Researcher: The target is bacterial dihydrofolate reductase: MQLIAIVAHDENLLIGRDGGLPWHIPEDLRHFKRVTTGYPILMGRKVFEEIGRKPLPNRRNVVLTSGHYPGIECYDAIDKALQALKEEDKVFVIGGGEIYRQLLENCTYMYVTLVEGMHDGDVFFPEYRHQLGSVWVEQAREIHEGYTFLEYKRS

The starting design is a 68-residue minibinder: MTLKEKQLEIAKKMLDGAEELGKKYKDMPLEEAIEKIDKALIEAAKKSKSPLLVAAVYLIAMDELEKQ

Folding the sequences together gives this model.
């Protein structure tokens, strides 16, 4: 099983504010769909609440929470969630900030959308940029107006 | 009704409409349909206090559009 982070962050590692995204990039949402469709997505309770308590279609949705949601696969510990997912080929970590902080060290690959600029917010992705060229090796770069798609592999 | 309960009712209505949004443009070229839905996302996101919910609605709509 390969654990993969997928994230969009700005030039200051910002990933959210007030429970949401500070930018509106439909192309990034299509990218997320292309990459994650058919694979499990692993998220914290706050992210699941923010998407309206409805699982994203065509993906196994797994929520880290001490609570429960009817019909939703929930685990109250990371090791329990990873054990349940151990037979999967790939699992995508989709946030939020606390979930990224706890799981990034277990990830062997990252899909990063670098959003141009700096935005106001209070949720950040873990600092990893001092590890570029050592721990994290760039695999792909696709430059667009206002954002860049990047892929990194743990060496 | 509390603010949270009102927000959840709005979220349910948006999510219930997401598949219909995808179906709305099924009879036109895919690139044109994507442009229409992209524009709808941007307009909804400007008005919404829940951008992740708007993103979820978009993803559901796009999944439905591409079933064709």
């Amino acid at each position: 099983m390969q654990l993969i982070a997928i994230v969009a962050h700005d030039e200051n590692l910002l990933i959210g504010r007030d429970g949401g995204l500070p930018w509106h990039i439909p192309e990034d949402l299509r990218h997320f769909k292309r990459v994650t469709t058919g694979y499990p997505i692993l998220m914290g309770r706050k992210v699941f609440e923010e998407i309206g308590r409805k699982p994203l279609p065509n993906r196994r949705n797994v929520v880290l929470t001490s609570g429960h949601y009817p019909g939703i696969e929930c685990y109250d510990a990371i090791d329990k969630a990873l054990q349940a997912l151990k037979e999967e080929d790939k699992v995508f970590v989709i946030g939020g900030g606390e979930i990224y902080r706890q799981l990034l060290e277990n990830c062997t690959y990252m899909y990063v959308t670098l959003v141009e600029g700096m935005h106001d917010g209070d949720v950040f992705f873990p600092e990893y940029r001092h590890q570029l060229g050592s721990v994290w090796v760039e695999q792909a770069r696709e430059i667009h107006e206002g954002y860049t798609f990047l892929e990194y592999k743990r060496s | 009704m509390t603010l949270k309960e009102k927000q959840l009712e709005i979220a349910k209505k948006m999510l219930d409409g997401a598949e219909e949004l995808g179906k709305k443009y099924k009879d036109m070229p895919l690139e044109e349909a994507i442009e229409k839905i992209d524009k709808a996302l941007i307009e909804a996101a400007k008005k919404s206090k829940s951008p992740l919910l708007v993103a979820a609605v978009y993803l559901i709509a796009m999944d439905e559009l591409e079933k064709q």

Where do they meet?

Modeller: The binder's third helix lies against a hydrophobic patch that includes target L21, L29, F32, I51 and L56, bordered by the basic R30, K33 and R59. Its first helix meets the target loop at G52, R53 and K54, and its second reaches target H24, P26 and R30. All structures and outcomes here are computed, with no experimental confirmation.

Researcher: Weaker or stronger: the binder with D38N, L41M and L53F?

Modeller: Much weaker, by prediction. Originally, binder D38 forms a salt bridge with target R30, L41 rests on target P26 and L29, and L53 shares a backbone hydrogen bond with target E50. The mutant cannot be placed reliably, so its contacts cannot explain the loss.

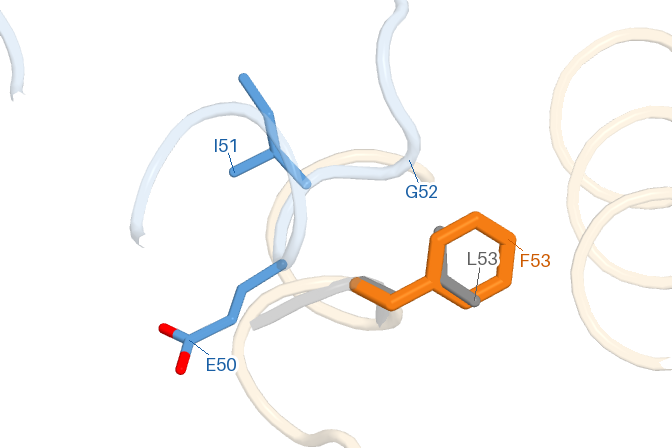
L53F beside target E50, I51 and G52, with the old side chain gray, the new one orange and target residues blue. Throughout, dashed lines are the polar contacts of just the one model drawn; the discussion ignores those that don't recur across predictions.

Researcher: What happens to binding in the I42E variant?

Modeller: It likely goes down. In helix 2, isoleucine lies against target P26, whereas glutamate finds no steady partner, and binder L41 loses its packing on target P26 and L29. The charge may loosen this nonpolar contact.

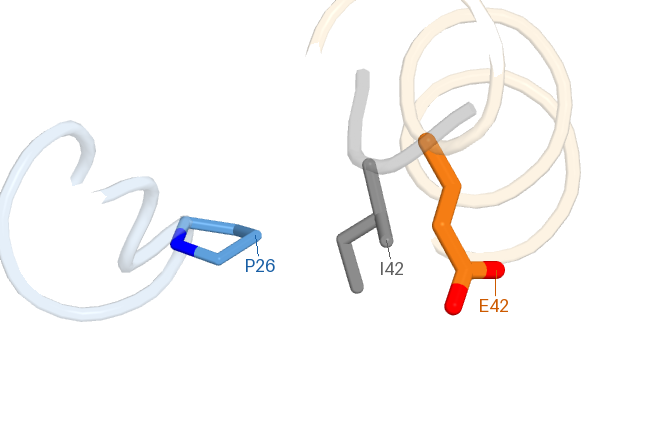
I42E beside target P26.

Researcher: Is A44I a gain-of-affinity mutation?

Modeller: Yes, predicted affinity improves, making this the running best. Neither residue at this helix 2 position holds a target contact, so the effect is probably indirect. Binder L8 gains target G52 and binder S50 hydrogen-bonds to target E50, while helix 2 gives up some packing on target P26 and R30.

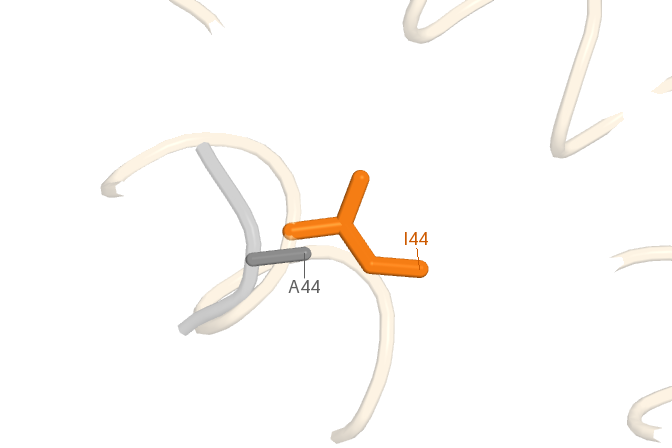
A44I, with no target residue close enough to draw.

Researcher: What consequence do L41I, M62Y and E66K have for binding?

Modeller: It is predicted to weaken. Position 41 still only grazes the target, and tyrosine meets target K33 as methionine does. E66K removes the salt bridge to that lysine, a plausible cost, though the mutations are not separated.

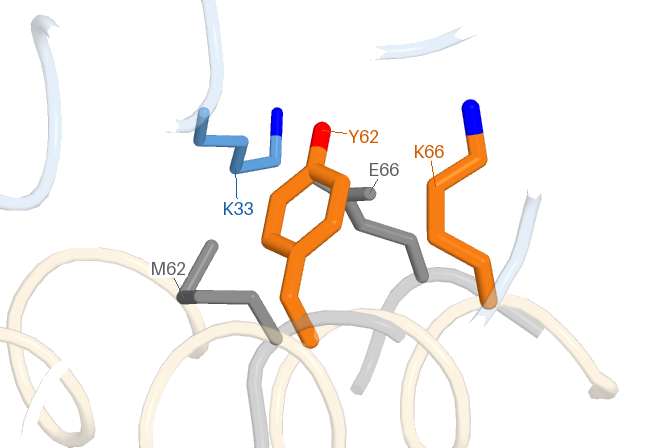
M62Y and E66K beside target K33.

Researcher: What's the binding outcome of L15N with L52M?

Modeller: A predicted improvement, and both are carried forward. In helix 1, asparagine keeps leucine's contact with target K54 and trades packing on G52 for a hydrogen bond to the target's I51 backbone. Methionine touches target V47, as leucine does. An amide may suit that backbone, but either mutation could be responsible.

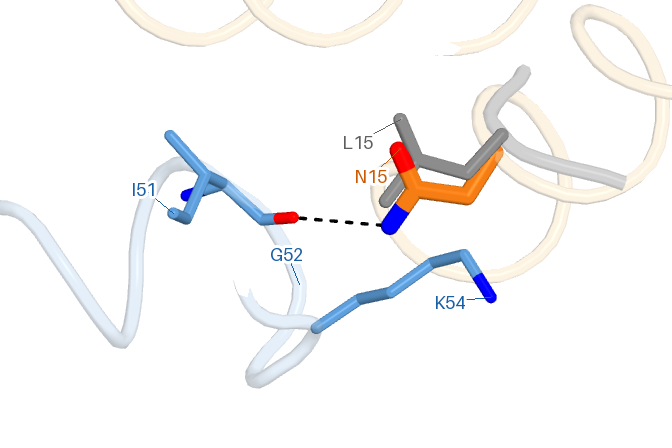
L15N beside target I51, G52 and K54.

Researcher: Do A11S and A55E improve recognition of the target?

Modeller: No, modelled recognition is about the same, and neither is kept. Both alanines make only glancing contact. Serine adds a hydrogen bond to the target's E50 backbone, and glutamate reaches target L29 and F32. The cost of burying polar groups may cancel those gains.

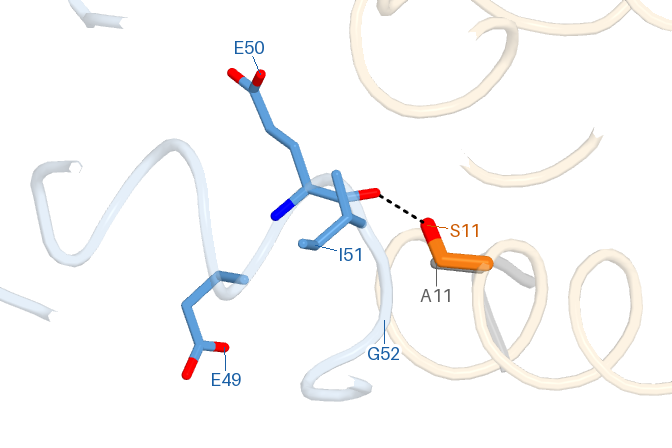
A11S beside target E49, E50, I51 and G52.

Researcher: Weaker or stronger: the design with N15L, S50K and Y58W?

Modeller: Weaker, in the prediction. Leucine gives up the hydrogen bond to target I51, and lysine in the binder's loop loses serine's bond to target E50. Tryptophan covers target L29, R30 and K33 just as tyrosine does, so the lost hydrogen bonds are the more evident suspects.

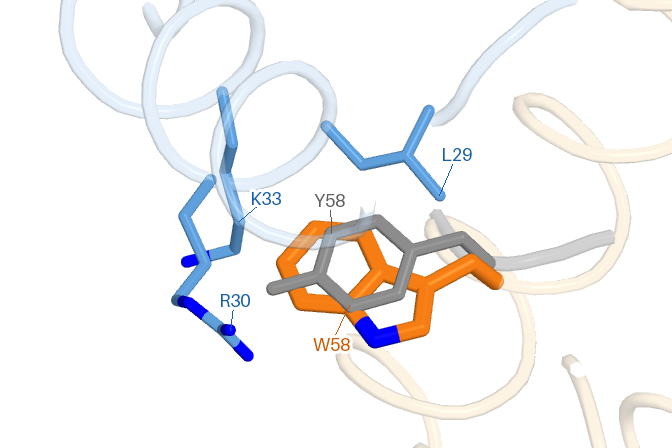
Y58W beside target L29, R30 and K33.

Researcher: What happens to binding with L8F, E19A and K49R?

Modeller: It likely goes down. Phenylalanine keeps leucine's contacts with target G52 and R53, while loop position 49 exchanges packing on target G19 for a backbone hydrogen bond with G20. Alanine removes the salt bridge to target K54, which may outweigh that new bond.

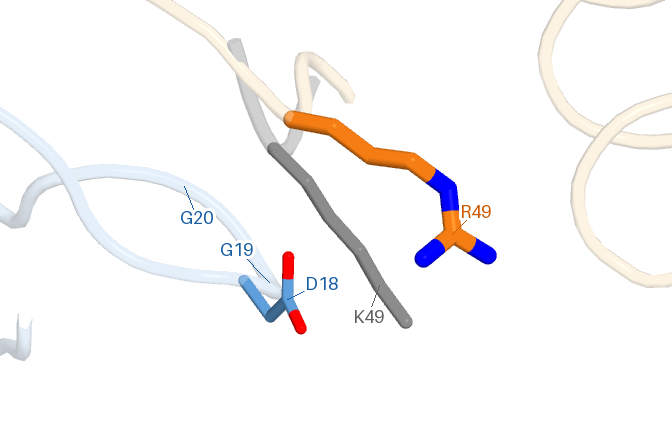
K49R beside target D18, G19 and G20.

Researcher: Is A11V a gain-of-affinity mutation?

Modeller: No, it sharply reduces predicted affinity. Alanine skims target E50, I51 and G52. Valine presses on G52, while binder L8 loses that residue and binder N15 and I60 lose their packing on target K54. The branched side chain probably wedges helix 1 away from the loop.

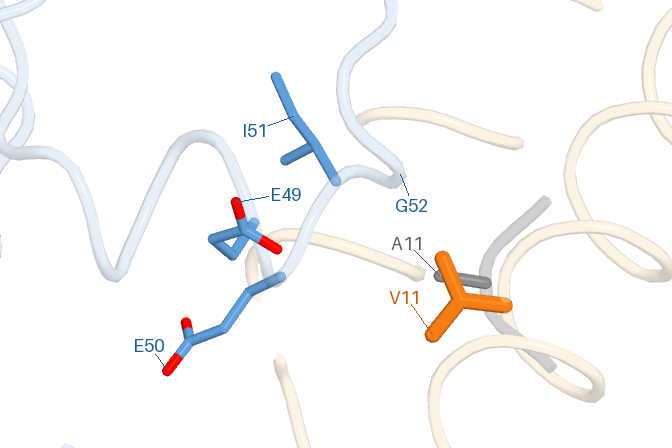
A11V beside target E49, E50, I51 and G52.

Researcher: What consequence do L3E, I42E and A55I have for binding?

Modeller: It is predicted to strengthen, and all three join the running best. In helix 3, isoleucine settles against target L29 and F32, where alanine hardly reaches L29. Binder M52 also gains target I94, and V54 gains target L29. Filling this hydrophobic patch is the likeliest explanation, though A55I is not isolated. Position 3 has no steady contact, and position 42 now only grazes target H24 with either residue, perhaps why the previously harmful glutamate is tolerated.

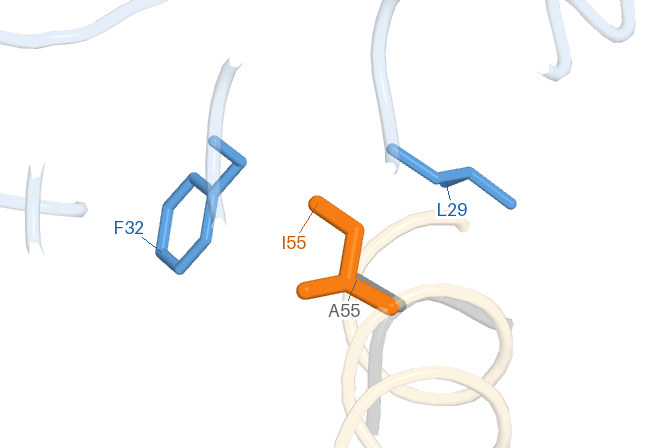
A55I beside target L29 and F32.

Researcher: What's the binding outcome of L41F with L53K?

Modeller: A predicted reduction. Phenylalanine, like leucine, only brushes target H24 and L29. Lysine stays against target I51 and adds a hydrogen bond to its backbone, but binder I60 loses target P57. A charge may cost more here than the bond repays.

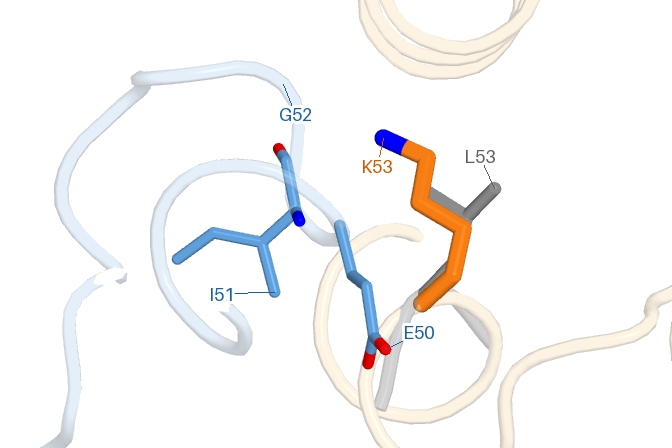
L53K beside target E50, I51 and G52.

Researcher: Do L41Q and A45Y improve recognition?

Modeller: No, computed recognition worsens. Glutamine sits more firmly on target L29 than leucine does. Alanine touches only target H24, whereas tyrosine spreads across L21 to H24 and hydrogen-bonds to the target backbone at L21 and W23. These added contacts do not explain the decline.

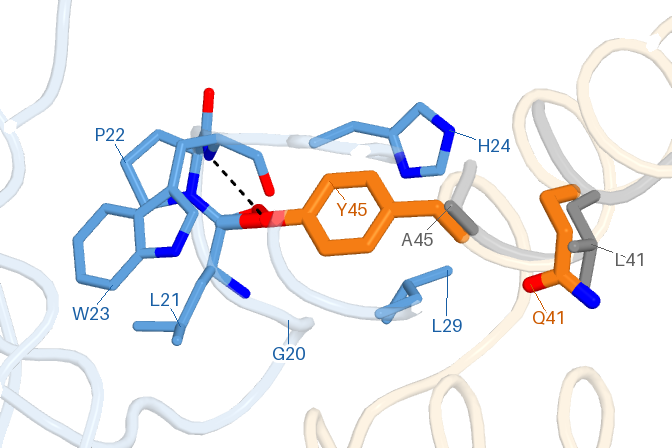
A45Y and L41Q beside target L21, P22, W23, H24 and L29.

Researcher: Weaker or stronger: the binder with L8Q?

Modeller: Far weaker, as modelled. Leucine lies on target G52 and R53, while glutamine leaves them and scarcely reaches target E49. Binder I60 also loses target K54. A nonpolar side chain here seems to anchor helix 1 on the loop.

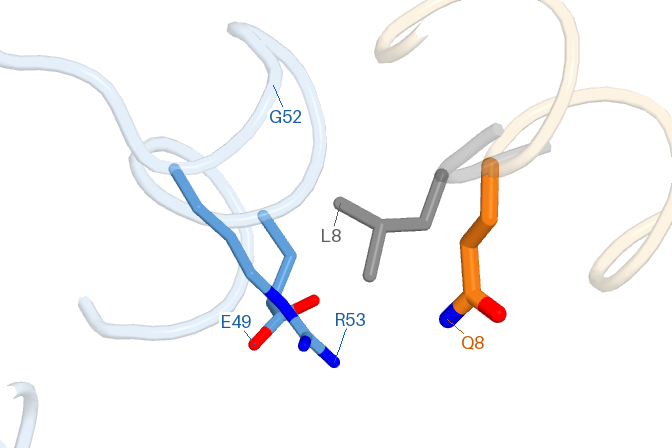
L8Q beside target E49, G52 and R53.

Researcher: What happens to binding in the K6R variant?

Modeller: It likely stays put, and lysine is retained. The swap preserves the charge at a helix 1 position where neither residue steadily contacts the target.

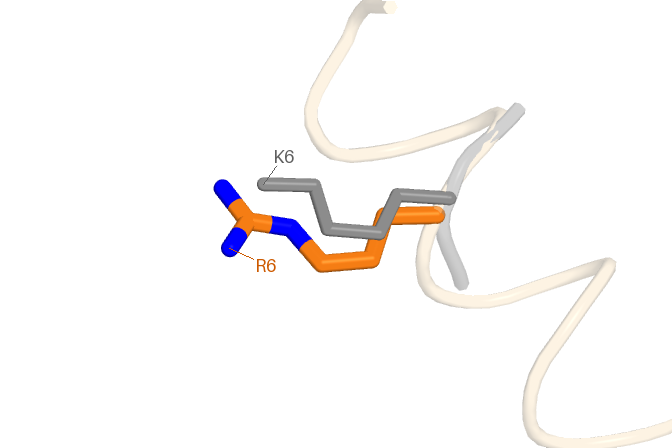
K6R, with no target residue close enough to draw.

Researcher: Do I34L, I60F and E66F bring a gain in affinity?

Modeller: No, expected affinity falls. Position 34 loses its faint touch on target R30, and F60 keeps isoleucine's contacts with target K54 and P57, though binder N15 slips off K54. E66F removes the salt bridge to target K33, echoing the design with E66K and suggesting that this pairing matters.

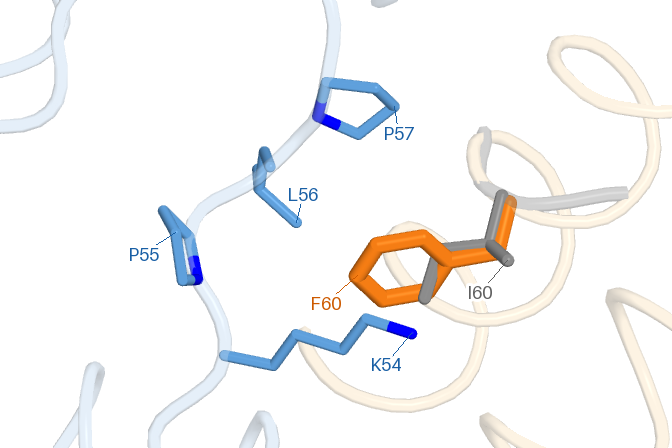
I60F beside target K54, P55, L56 and P57.

Researcher: What consequence do L8Q, K12L and V54S have for binding?

Modeller: It is predicted to weaken, though less than with L8Q alone. Glutamine now hydrogen-bonds to target E49, and serine keeps valine's contact with target L29. L12 replaces a positive charge near target R53 and covers G52 and R53, perhaps partly standing in for binder L8. However, binder E19 loses its salt bridge to target K54, and M52 loses target V47.

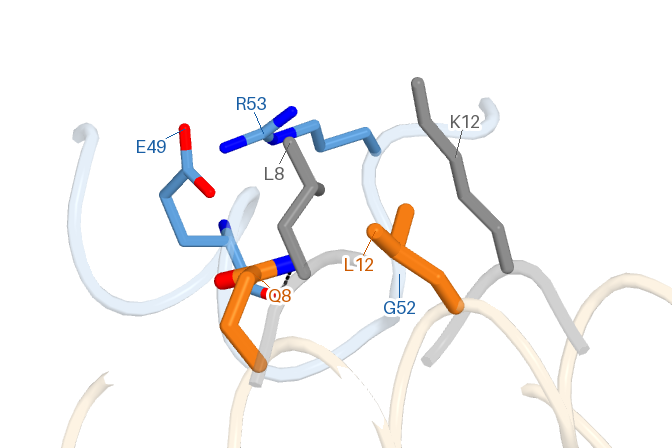
L8Q and K12L beside target E49, G52 and R53.

Researcher: What's the binding outcome of K4E?

Modeller: No meaningful shift is predicted, so it is not kept. Binder K4 lies near target R53 in the starting design but has no steady contact in the running best, and glutamate makes none either.

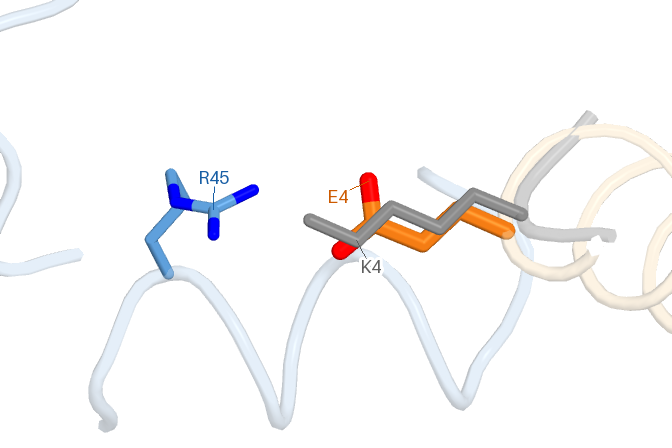
K4E with target R45.

Researcher: Do A11G and L41F improve recognition?

Modeller: No, predicted recognition worsens greatly. Glycine keeps only a light touch on target G52, phenylalanine still just brushes target H24 and L29, and binder Y58 loses target K33. Glycine may destabilize helix 1 and remove a snugly fitting methyl group, but L41F could contribute.

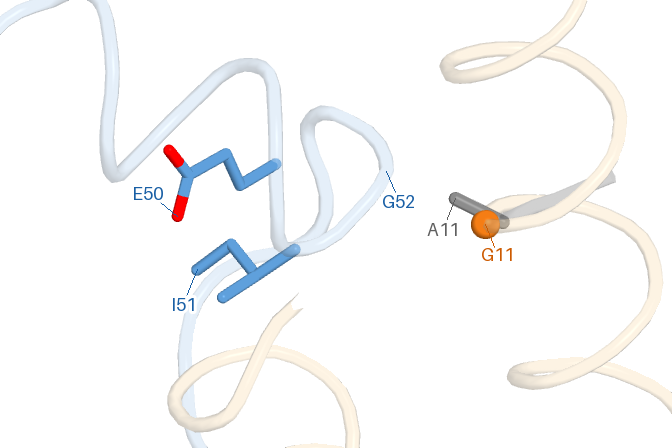
A11G beside target E50, I51 and G52.

Researcher: Which design is best overall?

Modeller: The one carrying L3E, L15N, I42E, A44I, L52M and A55I. Its interface is confidently modelled, and its predicted binding is far better than at the start.

Its sequence is: MTEKEKQLEIAKKMNDGAEELGKKYKDMPLEEAIEKIDKALEEIAKKSKSPMLVIAVYLIAMDELEKQ

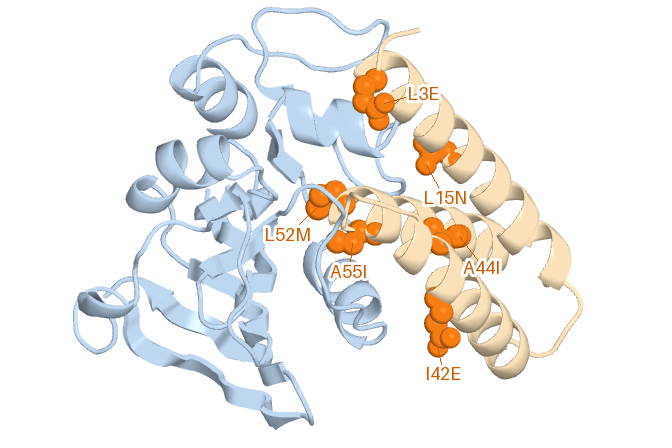
The final complex, with the target pale blue, the binder pale orange and the changed side chains as orange spheres.

Researcher: What does this target want from a binder?

Modeller: The predictions favor a largely nonpolar face on helix 3: M52 against target V47 and I94, L53 against target I51, and I55, Y58 and L59 over the patch around target L29 and F32. On helix 1, they favor nonpolar L8 against target G52 and R53, a small residue such as alanine at 11, and probably an amide at 15 to bond with the target's I51 backbone. Isoleucine at binder position 44 appears to help indirectly.

Around the rim, the favored design pairs binder E19, D38 and E66 with target K54, R30 and K33, respectively, and binder S50 with target E50, although the evidence for these comes from combined mutations.

The clearest things to avoid are glutamine at 8 and valine at 11. Designs with glycine at 11, a replacement for L41 or L53, or a missing rim salt bridge also fare worse, with less certain blame. Extra contacts alone do not ensure better predicted binding; what seems to count is filling the hydrophobic patch while keeping helix 1 seated on the target's loop.